Fitting a minibinder to the UPF0125 protein HND53_11910

How does a small protein grip a surface that mixes exposed backbone, hydrophobic side chains and charges? Backbone groups need precisely placed hydrogen-bond partners, hydrophobic groups need cover, and charges need water or an opposite charge. This site, on the UPF0125 protein HND53_11910 from Pseudomonadota, presents all three.

Target sequence: MEPNETISVEVIYIEPNSENSLKLDLVKGSNIEQAIKTSGLLDCFPEIDLSVNKVGIFSKIQTLDTILQSGDRVEIYRPLLADPKEARRQRAKKK

Starting binder, 87 residues: SDEAEKIRKAIEKIAEDFLKKKGESTKGVRAVVEEDDDEVIFYLYLPNGGYLYFYYEKDKDKKKFYFEDEEKVDEELLEILINFLSQ

The predicted pose of the binder on its target:
Amino acid sequence: MEPNETISVEVIYIEPNSENSLKLDLVKGSNIEQAIKTSGLLDCFPEIDLSVNKVGIFSKIQTLDTILQSGDRVEIYRPLLADPKEARRQRAKKK
Amino acid sequence: SDEAEKIRKAIEKIAEDFLKKKGESTKGVRAVVEEDDDEVIFYLYLPNGGYLYFYYEKDKDKKKFYFEDEEKVDEELLEILINFLSQ
Repeated sequence: MEPNETISVEVIYIEPNSENSLKLDLVKGSNIEQAIKTSGLLDCFPEIDLSVNKVGIFSKIQTLDTILQSGDRVEIYRPLLADPKEARRQRAKKK
Repeated sequence: SDEAEKIRKAIEKIAEDFLKKKGESTKGVRAVVEEDDDEVIFYLYLPNGGYLYFYYEKDKDKKKFYFEDEEKVDEELLEILINFLSQ
């Protein structure tokens, strides 16, 4: 088996009107944040803010430091209008 | 977890089937899951820019789903999802 120094991943920004997908090769051991920054999507979509937008792999929310595997699709989701944990806490208090 | 993934897929399929029944595109329907030690949260994104979320607490004997009603969500779809999550 040959040594594999790179992985191939897809990065997608999910928005209501379209899906914007980029394929890129990364160094083995790269994480989600590195994939997003390398993709150029932050330049194309200045509204993306990784401290606000949730990210994930195949519809599972992950942290930015999650290590990628070849074939992964990194997904950037649009921001939420409300914090689900705060909404839950308020509803529980009213009971 | 396997249970969270089953629910995620079911929510997504319910929304897709609803839109297909109405003759609408399913492009952009996406159910996403966030899970930690205490709770499981589901986000459902809809093609019209609407969204819903549901969550339950892991340490309860009975799952009680909490939701935030959102704009641009058809009342019929919401009722179907609530009924599914209630049983």

All structures and binding outcomes here come from a model's predictions for each variant, with nothing measured. Each round changes the parent sequence, meaning the best design so far.

Q: Round 1 makes V32→A, Y45→E and E57→K in the binder's strands. V32 rests against target S59, I61 and Y77, Y45 lies on target Y77, R78 and L80, and E57 pairs with target R88. Is the prediction a gain, a loss or a wash?

A: A large loss, so the parent stays. The model cannot place this variant reliably. Stripping hydrophobic cover from target Y77 and turning a salt bridge into repulsion could both contribute.

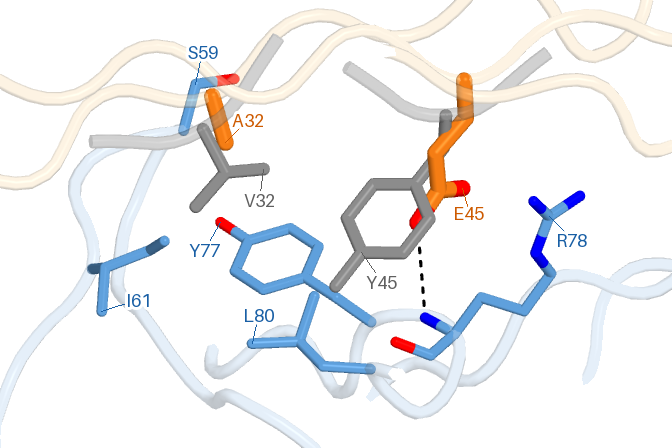
V32→A and Y45→E beside target S59, I61, Y77, R78 and L80, with old side chains gray, new ones orange and target residues blue. In every panel, a dashed line is a polar contact in that particular model; the text counts only contacts that most of the models share.

Q: Round 2 makes R8→K in the first helix and E68→Y in the fourth strand. R8 touches target S59, and E68 forms a salt bridge with target R91. Is predicted binding enhanced?

A: No, it falls, and both changes are dropped. K8 still meets target S59, but Y68 trades the salt bridge for contact with target A87. Binder Y43 and Y51 also lose target I61 and L81, respectively, so looser packing may be responsible.

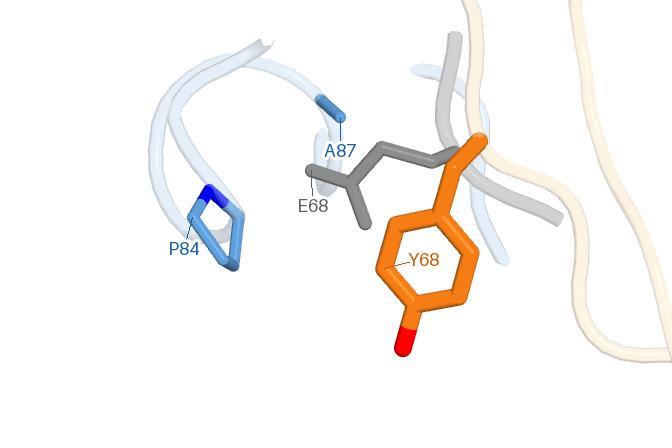
E68→Y near target P84 and A87, with the old binder laid onto the new pose.

Q: Round 3 makes E5→D, V29→L and Y53→E. Helix residue E5 and loop residue V29 have no lasting target contact, while Y53, in the third strand, rests on target P84. What is the predicted verdict?

A: Beneficial, and this becomes the parent sequence. D5 grazes target K60, and E53 grazes target L80 and P84. Binder K27 and P47 gain backbone hydrogen bonds with target N17. Anchoring that loop may explain the gain, though no single change can claim it.

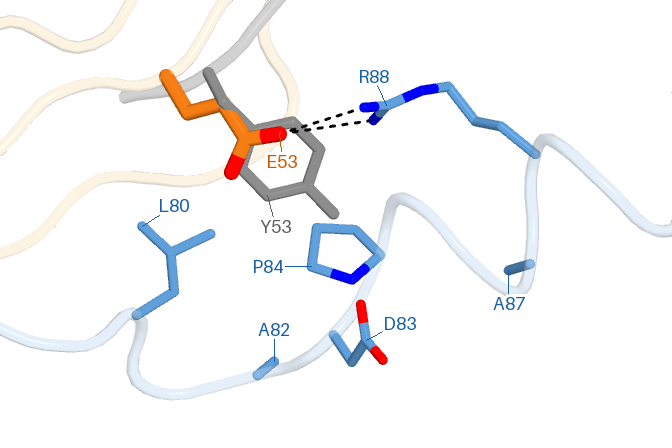
Y53→E with target L80, A82, D83, P84, A87 and R88.

Q: Round 4 makes K27→L and V33→L. Loop residue K27 bonds to the backbone of target N17. V33, in the first strand, bonds to the backbones of target S59 and I61 and touches K60. Does the model expect tighter binding?

A: No, it is essentially unaltered, and the parent stays. Both leucines keep those contacts, probably because main-chain bonds depend little on the side chain.

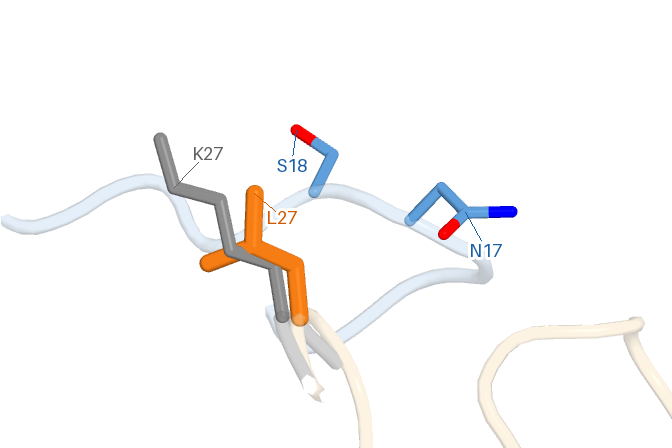
K27→L beside target N17 and S18.

Q: Round 5 makes E39→D and E68→Y. Both strand glutamates currently pair with target R88, and E68 also touches target P84. Is this a predicted upgrade?

A: No, it is a sideways move and is not kept. D39 preserves its salt bridge, while Y68 lies against target A82, P84 and A87, perhaps replacing charge pairing with packing. Tyrosine was also part of round 2's loss, so its effect may depend on context.

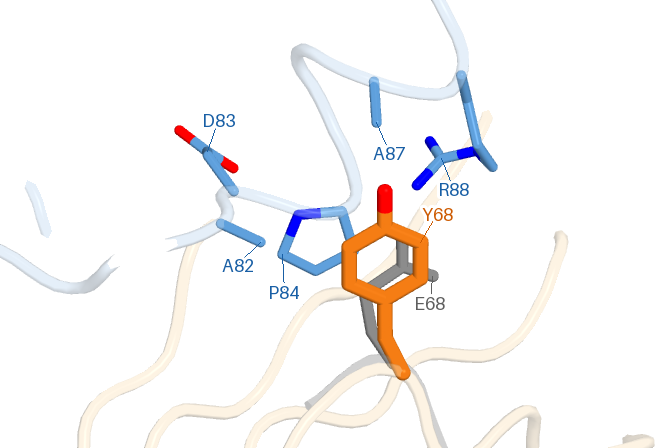
E68→Y with target A82, D83, P84, A87 and R88.

Q: Round 6 makes A31→L and V32→N in the first strand. A31 only brushes target S59, while V32 covers target S59, I61 and Y77. Does the variant retain less predicted affinity than its parent?

A: Yes, far less, and it is discarded. No reliable pose emerges. As with alanine in round 1, asparagine probably cannot replace valine's hydrophobic fit, though L31 may also crowd the interface.

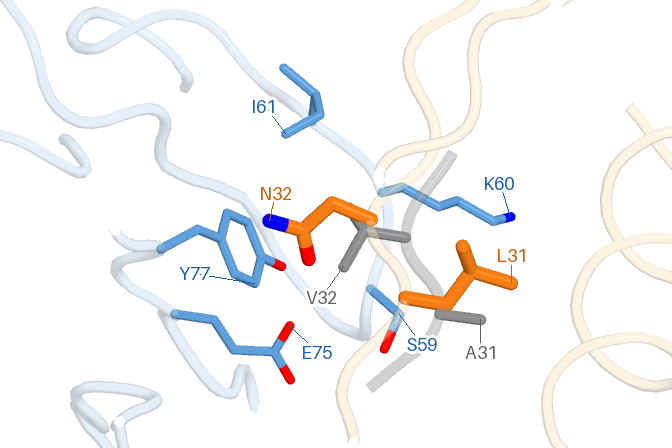
V32→N and A31→L near target S59, K60, I61, E75 and Y77, with the variant laid onto the earlier pose.

Q: Round 7 makes V33→I and E68→D. V33 pairs with the target backbone at S59 and I61, and E68 meets target P84 and R88. Does the model see a gain, a loss or a wash?

A: A wash, leaving the parent in place. I33 keeps the backbone bonds, and D68 pairs with target R88 and R91. Both changes preserve the original chemistry, which likely explains the tie.

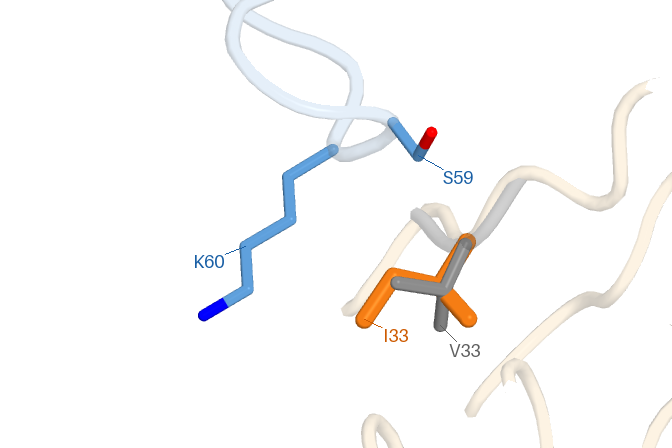
V33→I beside target S59 and K60.

Q: Round 8 makes G28→K and E68→W. Loop residue G28 skims target I14, E15 and N17 through E19, while E68 meets target P84 and R88. Do these changes strengthen modelled binding?

A: No, they weaken it greatly and are rejected. K28 bonds to the target backbone at Y13, E15 and S18, but the pose shifts and binder K27 and P47 lose their main-chain pairing with target N17. W68 finds no stable partner. Lysine may pry apart loops that glycine lets approach closely.

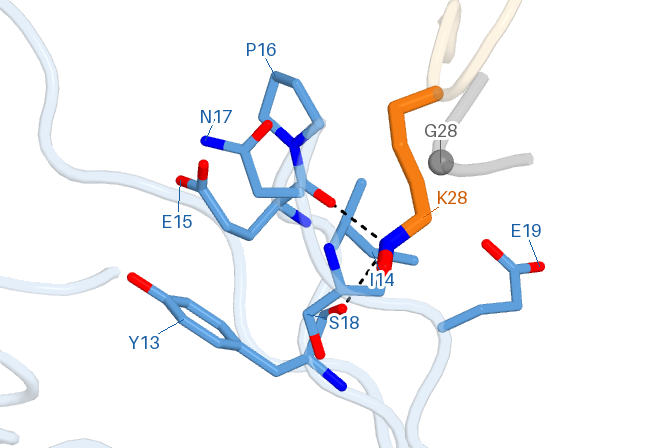
G28→K with the target stretch from Y13 to E19.

Q: Round 9 makes I41→N and L81→I. I41, in the second strand, touches target K85, and the binder's L81, in the second helix, has no regular target contact. What verdict does the model give?

A: Beneficial, so both changes enter the parent sequence. N41 keeps target K85 and adds a hydrogen bond to target R88, while binder Y51 gains contact with target L80. An amide plausibly suits these charged neighbors better than isoleucine, though I81 could help indirectly.

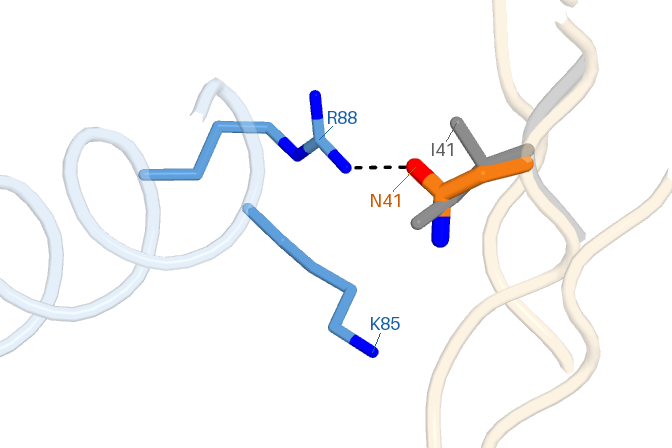
I41→N beside target K85 and R88.

Q: Round 10 makes E12→Q and E39→Q. E12, in the first helix, has no persistent target contact, and E39 forms a salt bridge with target R88. Is binding predicted to be enhanced?

A: Yes, and both changes carry forward. The pose shifts, and neither glutamine holds onto the target. That salt bridge appears dispensable, but the contacts do not explain the gain.

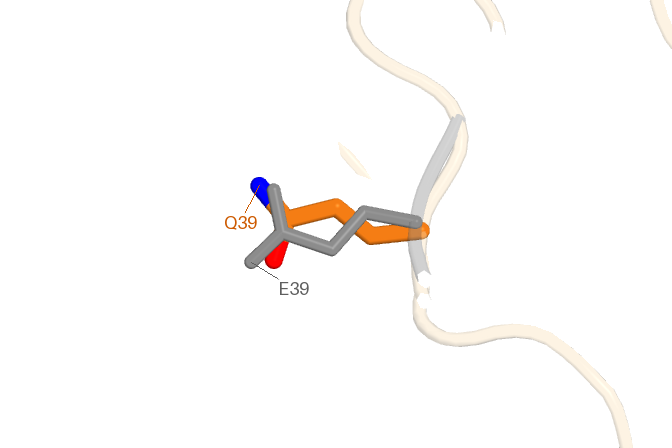
E39→Q, with the old binder laid onto the new pose and no target residue close enough to draw.

Q: Round 11 makes G28→L, L46→M and G50→S. The backbone of G28 bonds to target E19, and those of strand residues L46 and G50 bond to target R78. Is this an upgrade in modelled binding?

A: No, it is a steep downgrade, and the parent stands. L28 presses on target E15 and P16, the pose moves, and main-chain pairing with target N17 is lost. M46 and S50 merely graze target R78. The echo of round 8 suggests that position 28 has little room, although the lost R78 bonds may matter too.

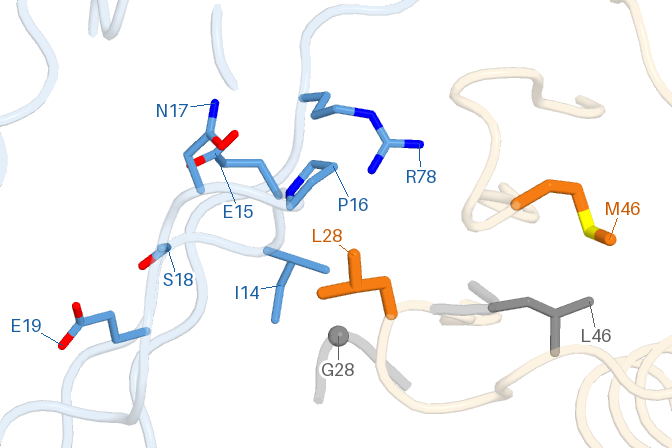
G28→L and L46→M with target I14 through E19 and R78.

Q: Round 12 makes R30→H and P47→Y. R30, in the first strand, lies on target I14 and pairs with E75, close to the like-charged R73. Loop residue P47 bonds through its backbone to target N17. Is less affinity expected?

A: Yes, much less, so neither change stays. In a shifted pose, H30 keeps target I14 and bonds to S59 but lacks the salt bridge. Y47 touches target P16, and the backbone bonds to target N17 and E19 disappear. Histidine's shorter reach and tyrosine's bulk are both plausible causes.

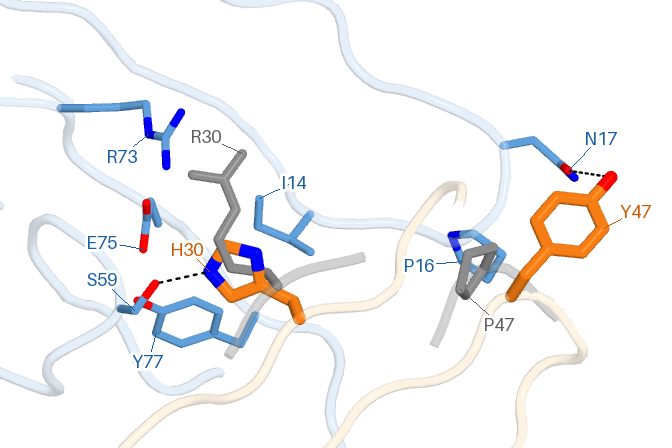
R30→H and P47→Y with target I14, P16, N17, S59, R73, E75 and Y77.

Q: Round 13 makes D5→N and E34→P. D5 touches target K60, while E34, in the first strand, pairs with target K54 and rests on I61. Should we expect a computed gain, loss or wash?

A: A large loss, with no dependable pose, and the parent is kept. Proline removes a salt bridge and probably distorts the strand beside binder V33's backbone bonds. Losing the charge at position 5 may add to this.

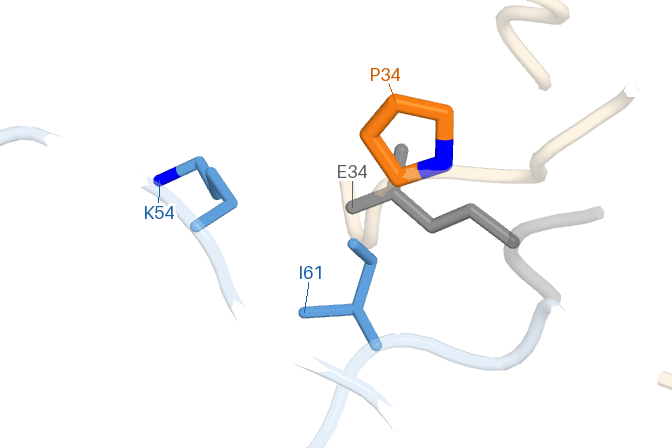
E34→P beside target K54 and I61.

Q: Round 14 makes A31→G and Y45→N. A31 brushes target S59, and Y45 spans target Y77, R78 and L80. Does predicted binding improve?

A: No, it drops sharply, and the variant is set aside. The pose shifts, and N45 keeps only target R78. New contacts with target K85 and R88 do not compensate. Together with round 1, this suggests that the aromatic ring matters, though glycine may also loosen the first strand.

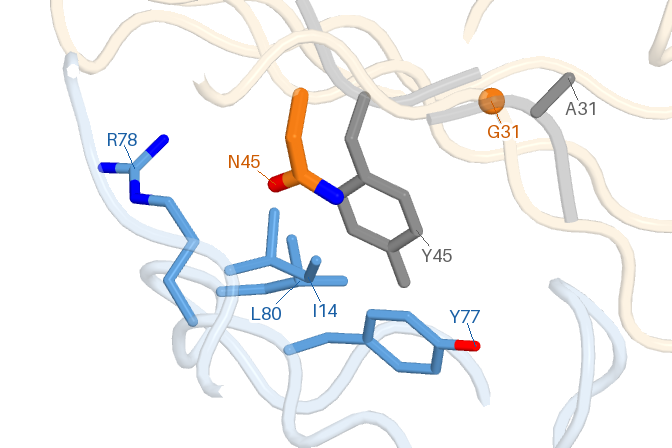
Y45→N and A31→G with target I14, Y77, R78 and L80.

Q: Round 15 makes V33→Y and Y55→L. V33 pairs with the target backbone and touches target K60, while Y55, in the third strand, now has no consistent target contact. What is the computed verdict?

A: Strongly detrimental, so the parent remains. Y33 keeps the backbone bonds, but the pose shifts and binder D5 loses target K60. Since leucine and isoleucine were tolerated at 33, the ring may be too bulky, or L55 may disturb the binder's own packing.

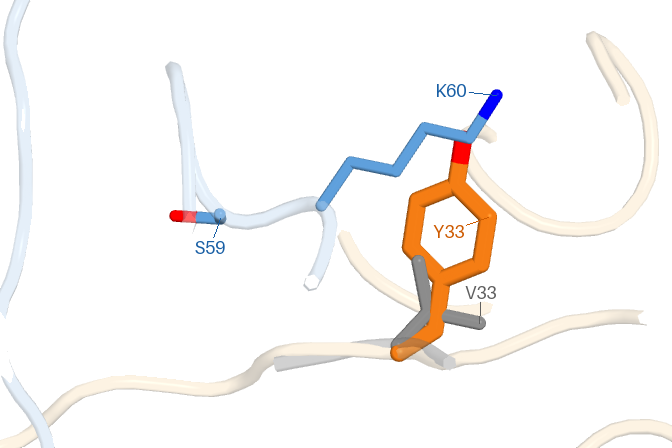
V33→Y near target S59 and K60, with the old binder laid onto the new pose.

Q: Round 16 makes K27→V and P47→Q. Both loop residues bond through their backbones to target N17. Does the model predict enhanced binding?

A: No, it is about the same, and the changes are not kept. V27 and Q47 both preserve those bonds, suggesting that backbone placement counts for more here than the exact side chain.

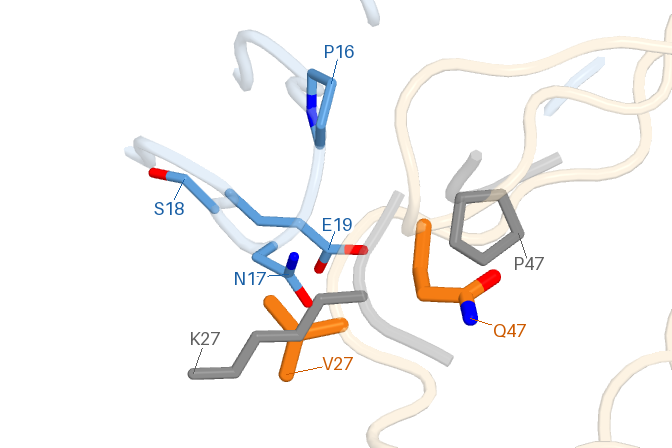
K27→V and P47→Q with target P16, N17, S18 and E19.

The best design is the one from round 10, with far better predicted binding than the start and a confidently modelled interface. It carries E5→D, E12→Q, V29→L, E39→Q, I41→N, Y53→E and L81→I.

Final binder: SDEADKIRKAIQKIAEDFLKKKGESTKGLRAVVEEDDDQVNFYLYLPNGGYLEFYYEKDKDKKKFYFEDEEKVDEELLEIIINFLSQ

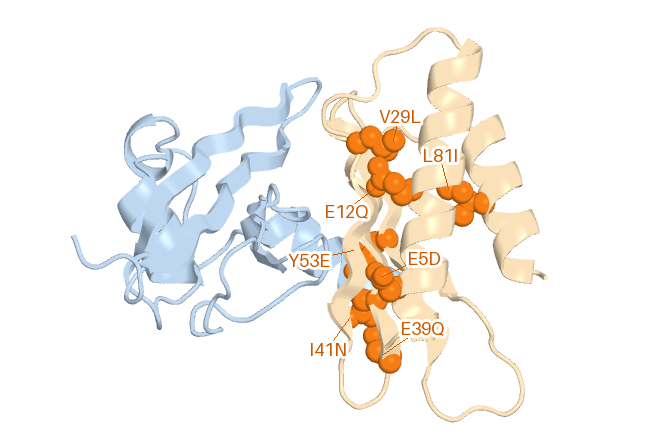
The final complex, with the target pale blue, the binder pale orange and side chains that differ from the start as orange spheres.

What does this target want? Because changes came in groups, each preference is an inference. The predictions favor a compact hydrophobic residue at binder position 32 and an aromatic one at 45, covering target I61, Y77 and L80 with help from binder Y43 and Y51. They favor backbone bonds from an aliphatic residue at 33 to target S59 and I61, from 27 and 47 to target N17, and from 46, 49 and 50 to target R78. Binder R30 and E34 supply opposite charges for target E75 and K54, and a polar residue appears to suit position 41.

The predictions argue against bulk at binder position 28, tyrosine at 33 or 47, proline at 34, and shrinking or polarizing 32 and 45. Salt bridges to target R88 look optional, while new contacts that come at the cost of backbone pairing with target N17 look like a poor trade.